# Shaping a minibinder against a JAB domain-containing protein

The target is a JAB domain-containing protein from Pseudomonadota. Its binding site combines a helical surface, bearing both hydrophobic and charged side chains, with neighbouring strands and loops that offer backbone groups for hydrogen bonding. The binder is a 79-residue miniprotein that meets this site mainly through its strands.

Target sequence: MASPLTRLLGWLFGPPPRLRCRRSIWADGVRQLERRTRGGRQESGAYLLGTELPDGGRRILEFVYYDDIDPRALETGEVTIRQTALPRLWEHCRMRGYGVVADVHVHPGSCRQSPSDMASPVMPRAGHIAMILPDFATGAPEPGAIGIYEFLGGGRWADHSAAGRRFVKLEDGA

Starting binder sequence: MESTTKRLRGSATAKLPDGRRVTVRFAGTVDLPNAPDATIASVYVAPTKDGKGYMVYLTLKNKGKNSLAQLELERRRRR

Predicted starting complex, target first:
Amino acid sequence: MASPLTRLLGWLFGPPPRLRCRRSIWADGVRQLERRTRGGRQESGAYLLGTELPDGGRRILEFVYYDDIDPRALETGEVTIRQTALPRLWEHCRMRGYGVVADVHVHPGSCRQSPSDMASPVMPRAGHIAMILPDFATGAPEPGAIGIYEFLGGGRWADHSAAGRRFVKLEDGA
Amino acid sequence: MESTTKRLRGSATAKLPDGRRVTVRFAGTVDLPNAPDATIASVYVAPTKDGKGYMVYLTLKNKGKNSLAQLELERRRRR
């Protein structure tokens, strides 16, 4: 049993982050997402691959960009990945021993979920995390300045954006 | 609020990297908003990195849209 002091400290510091990512991986990924907007001509996005952690959180280890999986994914103003393109994603997961742990995409303006975003979760499983970068991902946004949403099932989502880096922790290198 | 949870059951045959074929049976639950018509479109099966089980990657189709599901299955002893 944890001591009363240990429990008090746990309450003061809150739960562990739901997602972890090395800062360098995040920064490179966001830079790529900005470049793939082609100067604001399209919204970009990525599957976030990685592993489950013992504490129930997830570690982001790699961004896999939608337009690398399906070259036509960004053409309609909504992300649409064709069925025939998805084996590329699964082969990558197999080669690395990864799963999909989250997703991210950009918006032209605010990082609020649209009705379309809410209706079409990339992974329709309670606990899935979707993130949205504002302003075509300009300015190297980080948690605290982005949208962070958790699918709860049944078409419901929780907004964790205000928790920022407490929910998505960026870790310094080495 | 209308429940959209769907249980998914199935089996798939996968070819392992060493050439053996295995049949993997799976069951799971996903929440599929507005998805009473959702079906399994494809199944991709791979051993976990530690060799103790299998990852099952699913593509789900609902009215032309694709969603993802993934399951980790523990390797079972031969029966």

All structures and effects on binding described here are computed, so they are plausible estimates rather than measurements. Each mutant is made from the best design so far and compared with it, and its substitutions are carried forward only if it ranks higher.

## The target helix and the rim of the site

The first mutant is K49→H + L58→Y. Binder K49 lies in a loop against target G97, while L58, on strand 4, only grazes target W90. The mutant ranks lower and is set aside. It has no reliably predicted position on the target, so contacts cannot explain the loss or assign it to either substitution.

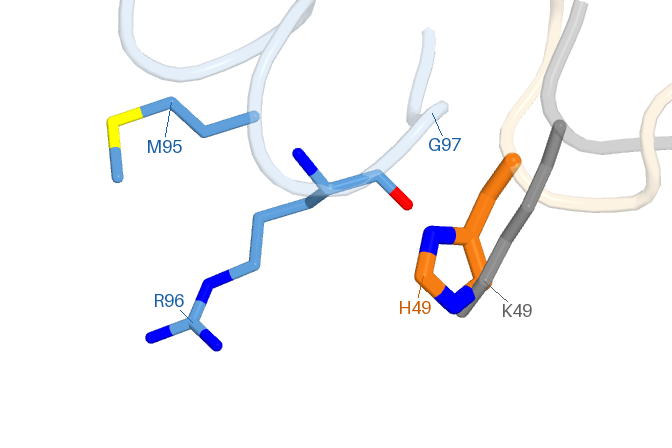
K49→H near target M95, R96 and G97, with the old side chain gray, the new one orange and target residues blue, as in all close-ups. Here and below, any dashes link polar atoms that lie close in one sampled model; some don't hold up in repeat predictions, and the text doesn't count them.

N66→D alters a strand 5 asparagine that hydrogen-bonds to the backbone of target I81 and rests against target Q83 and L86. Computed binding goes down, and N66 stays. No dependable model of the complex emerges, but chemistry suggests a reason. Aspartate has nearly the shape of asparagine, yet it carries a negative charge and lacks the amide's hydrogen-bond donor, which would suit a backbone carbonyl partner poorly.

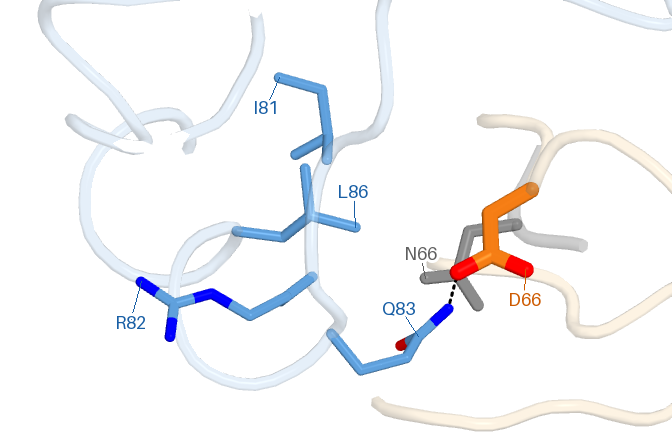
N66→D beside target I81, Q83 and L86.

E2→D + D31→S changes two acidic residues. Binder E2, in a loop, brushes target G154; D31, on strand 2, pairs backbone to backbone with target P124 and touches F151 and G153. The ranking is essentially unchanged, and neither substitution is kept. S31 retains those contacts and adds a hydrogen bond to the backbone of target G154, while D2 has no lasting partner. Other contacts come and go. Main-chain pairing needs no particular side-chain group, which probably explains the tolerance.

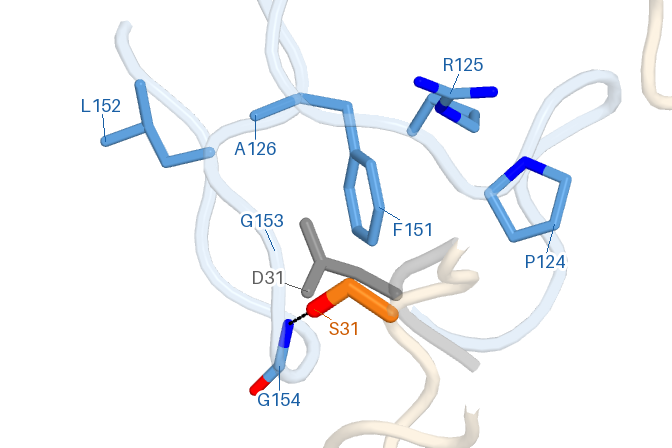
D31→S with target P124, F151, G153 and G154.

Y44→V shortens a strand 3 residue that lies against target W90 and R94 and hydrogen-bonds to E91 and R94. This mutant is predicted to bind about as well as the starting design, which remains the best so far. Valine keeps only the W90 contact. The tyrosine's hydrogen bonds apparently add little, perhaps because water serves these charged partners equally well.

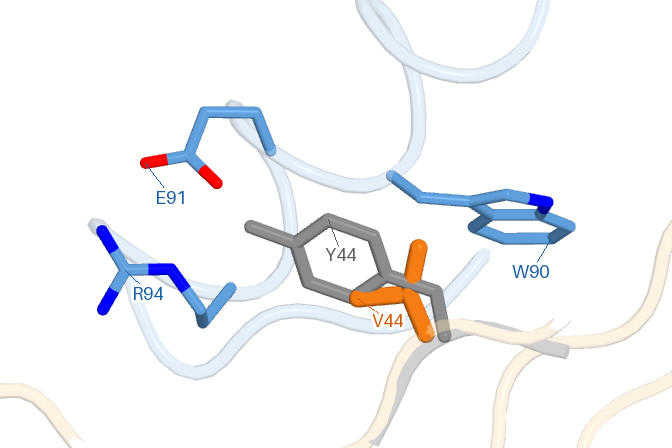
Y44→V facing target W90, E91 and R94.

In A46→K + N66→H, a strand 3 alanine touching target R94 is replaced along with the asparagine bonded to the backbone of target I81. Computed binding falls sharply, and the pair is dropped. The binder's placement becomes uncertain. Lysine may be repelled by R94, and a histidine ring may not fit where the amide does, but the two effects cannot be separated.

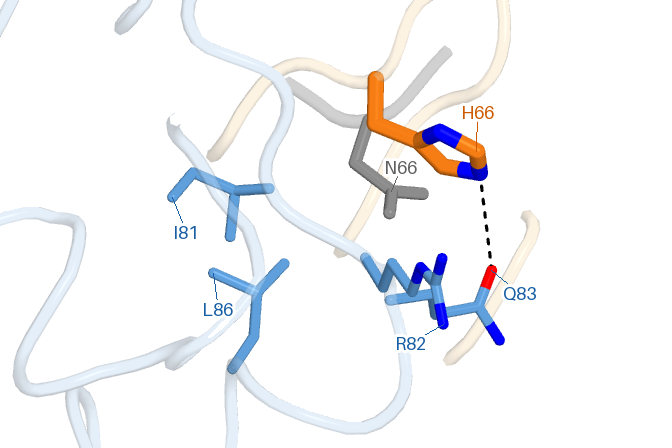
N66→H beside target I81, Q83 and L86.

Y44→W + Y57→F + L58→V changes three binder residues around target W90. Y44 contacts W90, E91 and R94, and L58 is only just in reach of W90. Y57, on strand 4, sits against target W90 and C93 and hydrogen-bonds to the backbone of Y98. The mutant is predicted to bind worse and is discarded, with no trustworthy structure to inspect. Phenylalanine lacks the hydroxyl needed for that bond, although the bulk of tryptophan or the change at 58 could also be responsible.

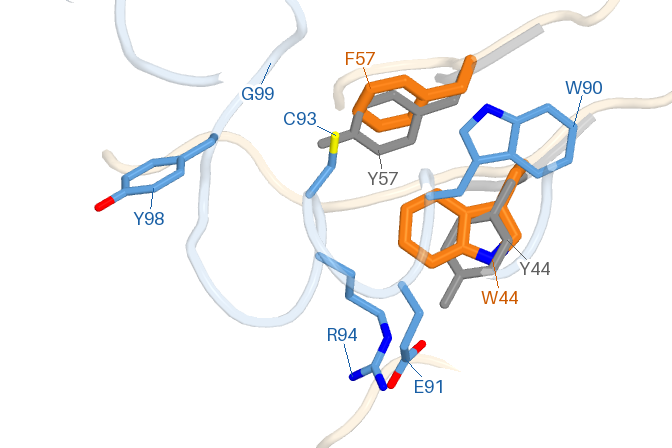
Y44→W and Y57→F around target W90, C93, R94 and Y98.

## The first two strands and the central contacts

S3→F + G51→D + M55→R affects strand 1, a loop and strand 4, respectively, at positions with no persistent target contact. The mutant ranks higher and becomes the best design so far, with all three substitutions carried forward.

F3 now nestles among target A119, P121, F151, G154 and G155, and R55 hydrogen-bonds to the backbone of target Y98; D51 finds no regular partner. Binder T29 gains a backbone hydrogen bond to target R125 and binder V30 meets P124 and R125, while binder P33 and K65 lose contacts. An aromatic ring covering a largely nonpolar patch and a long donor reaching the backbone are both plausible gains, though this mutant does not distinguish them.

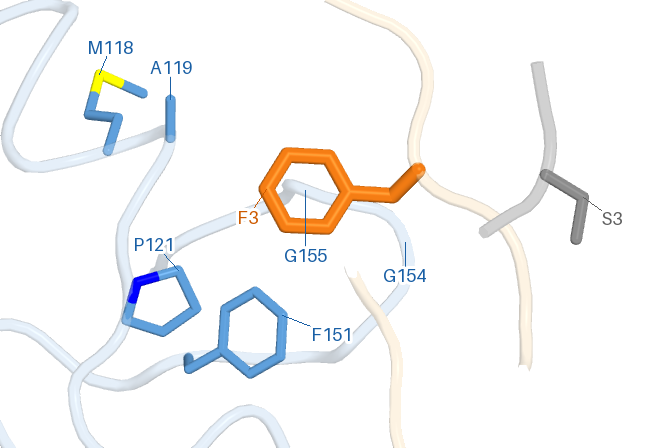
S3→F among target A119, P121, F151, G154 and G155, with the old binder superimposed on the new pose.

V45→F + L60→E + L68→V spans strands 3, 4 and 5. Binder V45 and L60 make glancing contact with target R94 and P124, respectively. L68 sits among target Y47, L86, W90 and V122 and pairs its backbone with that of V122. The mutant ranks far lower and is rejected. Its binding geometry is unresolved. Valine may be too short for the hydrophobic cluster, and a charge at 60 or a ring at 45 may add to the cost.

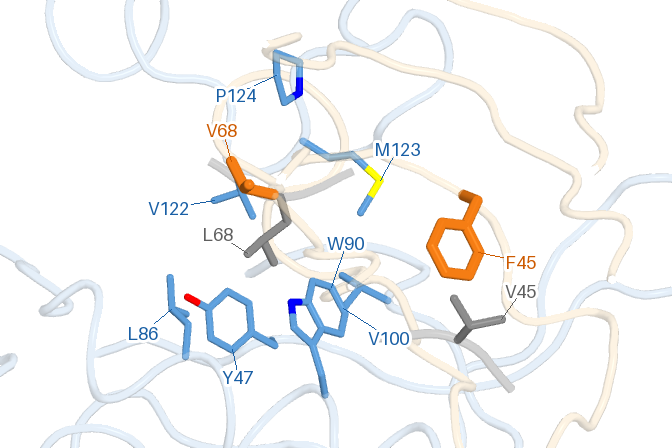
L68→V and V45→F overlaid on the earlier design's pose, with target Y47, L86, W90 and V122.

G28→P + Q70→E replaces a strand 2 glycine that skims target R125 and a strand 5 glutamine that touches target W90, G99, V100 and M123 and hydrogen-bonds to the V100 backbone. The pair is predicted to destabilize the complex greatly and is not kept. Without a credible bound structure, two explanations remain open: proline may distort the strand, and glutamate puts a charge, with no donor, in a mostly nonpolar setting.

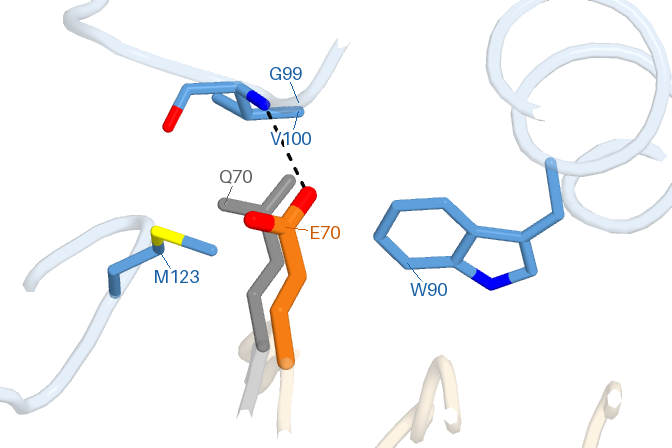
Q70→E among target W90, G99, V100 and M123.

G28→V changes only that glycine at the fringe of target R125. Computed binding goes up, and V28 joins the best design so far. Valine lies against R125, which binder V30 ceases to contact. Binder R55 gains a hydrogen bond to the backbone of target G97, and binder K65 regains one to target S120. Unlike glycine or proline, valine favors strand geometry, so it may steady strand 2 while offering a nonpolar surface to the arginine.

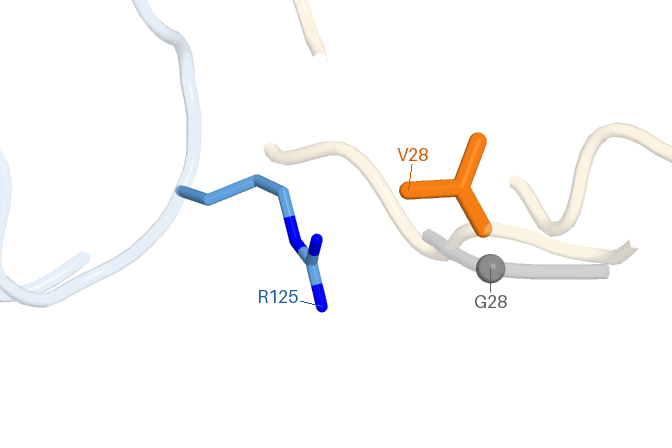
G28→V next to target R125.

F3→V puts a small branched side chain in place of the ring that spans target A119, P121, F151, G154 and G155. The mutant is predicted to bind worse, so F3 stays. Valine makes no sustained target contact, and binder M1 loses its contact with A119. This single substitution supports a contribution from F3 itself and suggests that hydrophobicity without reach is insufficient here.

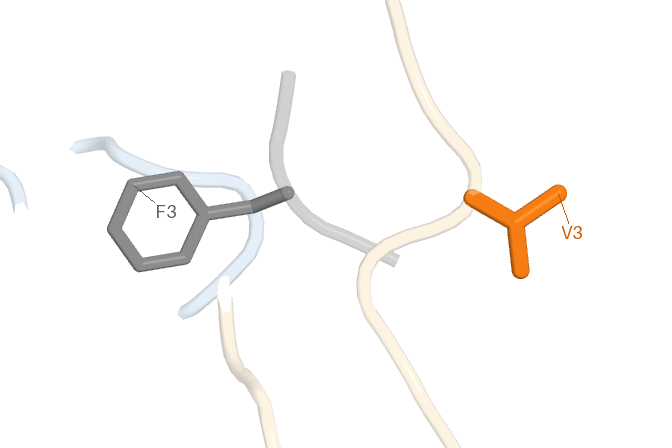
F3→V with the old binder superimposed on the new pose and no target residue close enough to draw.

F3→M + K49→I replaces the same ring together with the loop lysine, which now just reaches target R96. Computed binding drops steeply, and both substitutions are abandoned. The binder cannot be placed with any certainty. Flexible methionine may cover the patch less well than a flat ring, but the hydrophobic residue introduced into the loop may also matter.

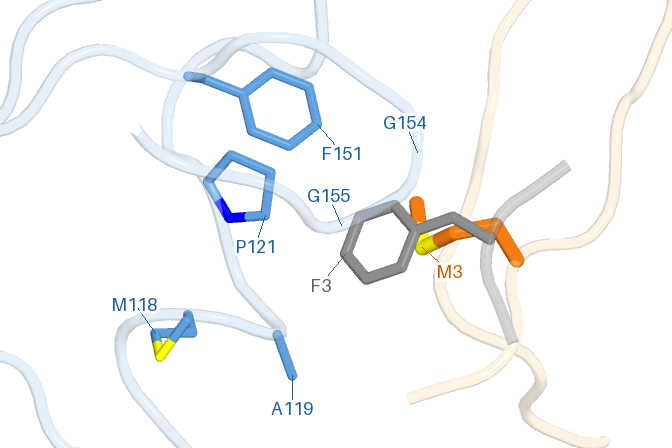
F3→M overlaid on the earlier design's pose, near target A119, P121 and F151.

## Strands 3 to 5 along the helical face

Y57→R + N66→Q changes two binder residues that hydrogen-bond to the target's backbone. Y57 bonds to Y98 and lies against W90, C93 and R94; N66 bonds to I81, now also bonds to Q83, and contacts L86. The mutant ranks much lower and is set aside, yielding no reliable complex. Arginine may be unwelcome beside target R94, while glutamine's extra methylene may push the amide out of position.

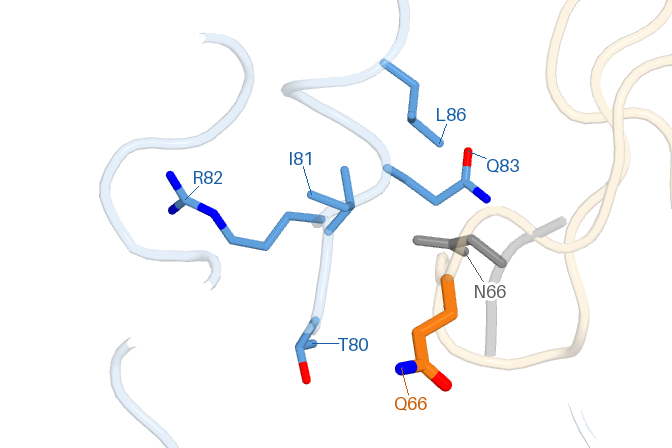
N66→Q overlaid on the earlier design's pose, beside target I81, Q83 and L86.

The next mutant is R55→Y + L60→E + L68→K. Binder R55 bonds to the backbone of target G97 and Y98, L60 touches target P124 and makes a backbone hydrogen bond to Q83, and L68 occupies the target cluster of Y47, L86, W90, V122 and M123. Predicted binding is far worse, and nothing is retained. No convincing arrangement is found. Burying lysine among hydrophobic residues is probably costly, though the other substitutions also disturb existing contacts.

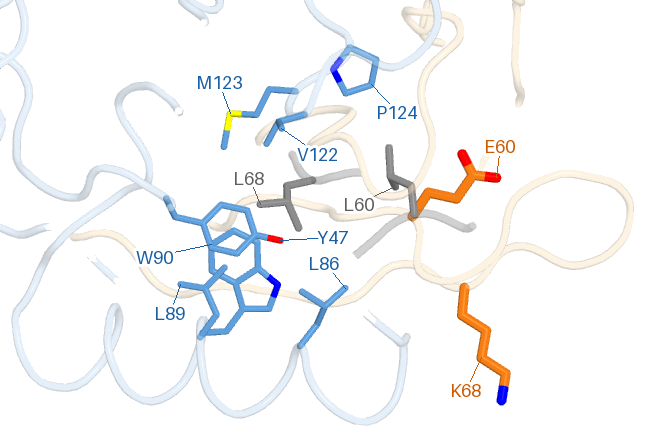
L68→K and L60→E overlaid on the earlier design's pose, with target Y47, L86, W90, V122 and P124.

T29→D + Y57→L + K61→E involves the strand 2 threonine with a backbone hydrogen bond to target R125, the tyrosine linking target W90 and Y98, and a strand 4 lysine lightly touching target Q83. The combination is predicted to destabilize the complex severely and is dropped. Its contacts cannot be read reliably. Leucine offers neither ring nor hydroxyl, a possible cause that is confounded by the two new carboxylates.

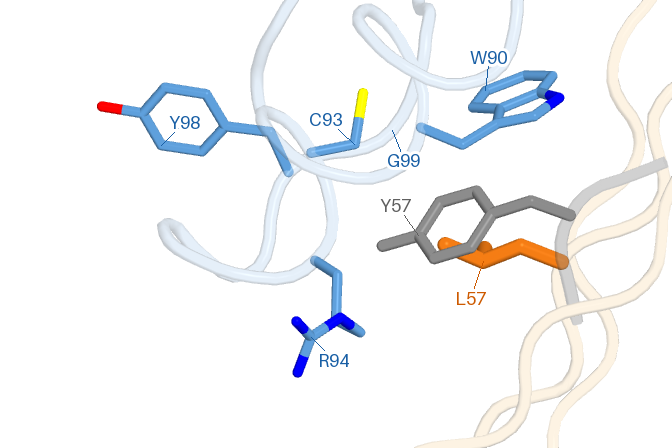
Y57→L overlaid on the earlier design's pose, near target W90, C93, R94 and Y98.

S42→D + Y44→V alters strand 3, where S42 has no consistent partner and Y44 now rests on target P87 and W90. The mutant ranks higher, and both substitutions enter the best design so far. V44 keeps the W90 contact, while D42 only brushes P87 and W90. Binder V30 regains target R125, but binder D31, K65 and N66 lose hydrogen bonds to target G154, S120 and Q83, respectively. These contacts do not readily explain the gain. The earlier neutrality of Y44→V hints at a role for D42, although the surrounding design has changed since then.

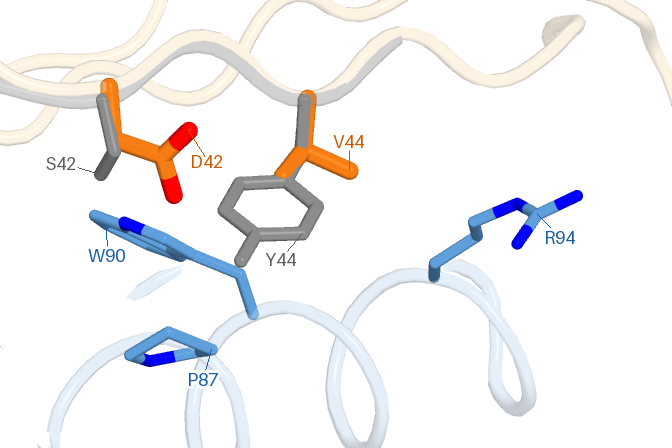
Y44→V and S42→D facing target P87, W90 and R94.

K61→R exchanges one positive side chain for another at a position that now hydrogen-bonds to target Q83. Computed binding holds about level, and K61 is retained. Arginine makes only marginal contact with Q83, suggesting that the lysine's hydrogen bond contributes little.

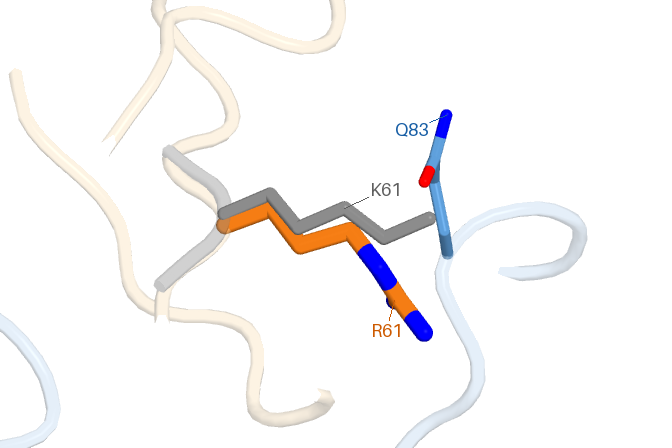
K61→R beside target Q83.

V45→F + Y57→Q + L60→D replaces a valine at the edge of target R94, a leucine against target P124, and the tyrosine that contacts target W90, C93 and R94 while bonding to the backbone of C93 and Y98. The mutant is predicted to bind much worse and is rejected, with no well-defined bound structure. Glutamine can hydrogen-bond but lacks an aromatic face, and aspartate is a poor substitute for leucine's nonpolar surface. Any of the three substitutions could contribute.

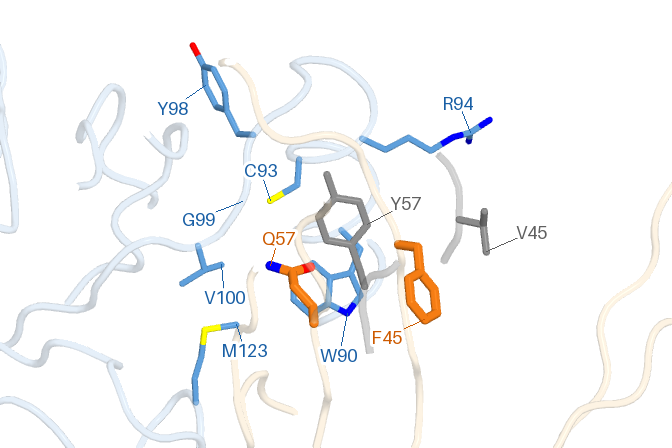
Y57→Q and V45→F overlaid on the earlier design's pose, with target W90, C93, R94 and Y98.

## The interface as a whole

The best design overall carries S3→F + G28→V + S42→D + Y44→V + G51→D + M55→R. It ranks far higher than the starting design, and its interface is predicted with confidence.

Final binder sequence: MEFTTKRLRGSATAKLPDGRRVTVRFAVTVDLPNAPDATIADVVVAPTKDDKGYRVYLTLKNKGKNSLAQLELERRRRR

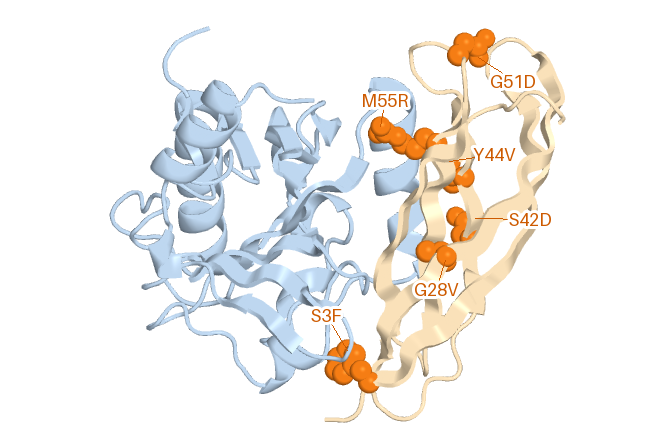
The whole final complex, with the target pale blue, the binder pale orange and side chains that differ from the start as orange spheres.

The predictions favor a binder that covers the target's nonpolar patches and hydrogen-bonds to its exposed backbone. Single substitutions give the clearest evidence: a large aromatic residue at binder position 3 for the patch around target P121 and F151, a strand-forming valine at 28 against target R125, and a neutral asparagine at 66 for the backbone of target I81.

The modelled centre also relies on binder L68 in the hydrophobic cluster around target L86 and W90, on Y57 with both ring and hydroxyl, and on Q70 and R55 as likely donors to the target backbone between G97 and V100. These preferences are less certain, since each position changes only in combination with others. Binder positions 31, 44 and 61 are more forgiving, accepting serine, valine and arginine, respectively, and the backbone pairing of 31 with target P124 survives the exchange.

The predictions argue against shrinking position 3 or charging position 66. More tentatively, they disfavor replacing Y57, shortening L68, adding bulk at 45, placing proline in strand 2, and introducing charge at 60, 68 or 70.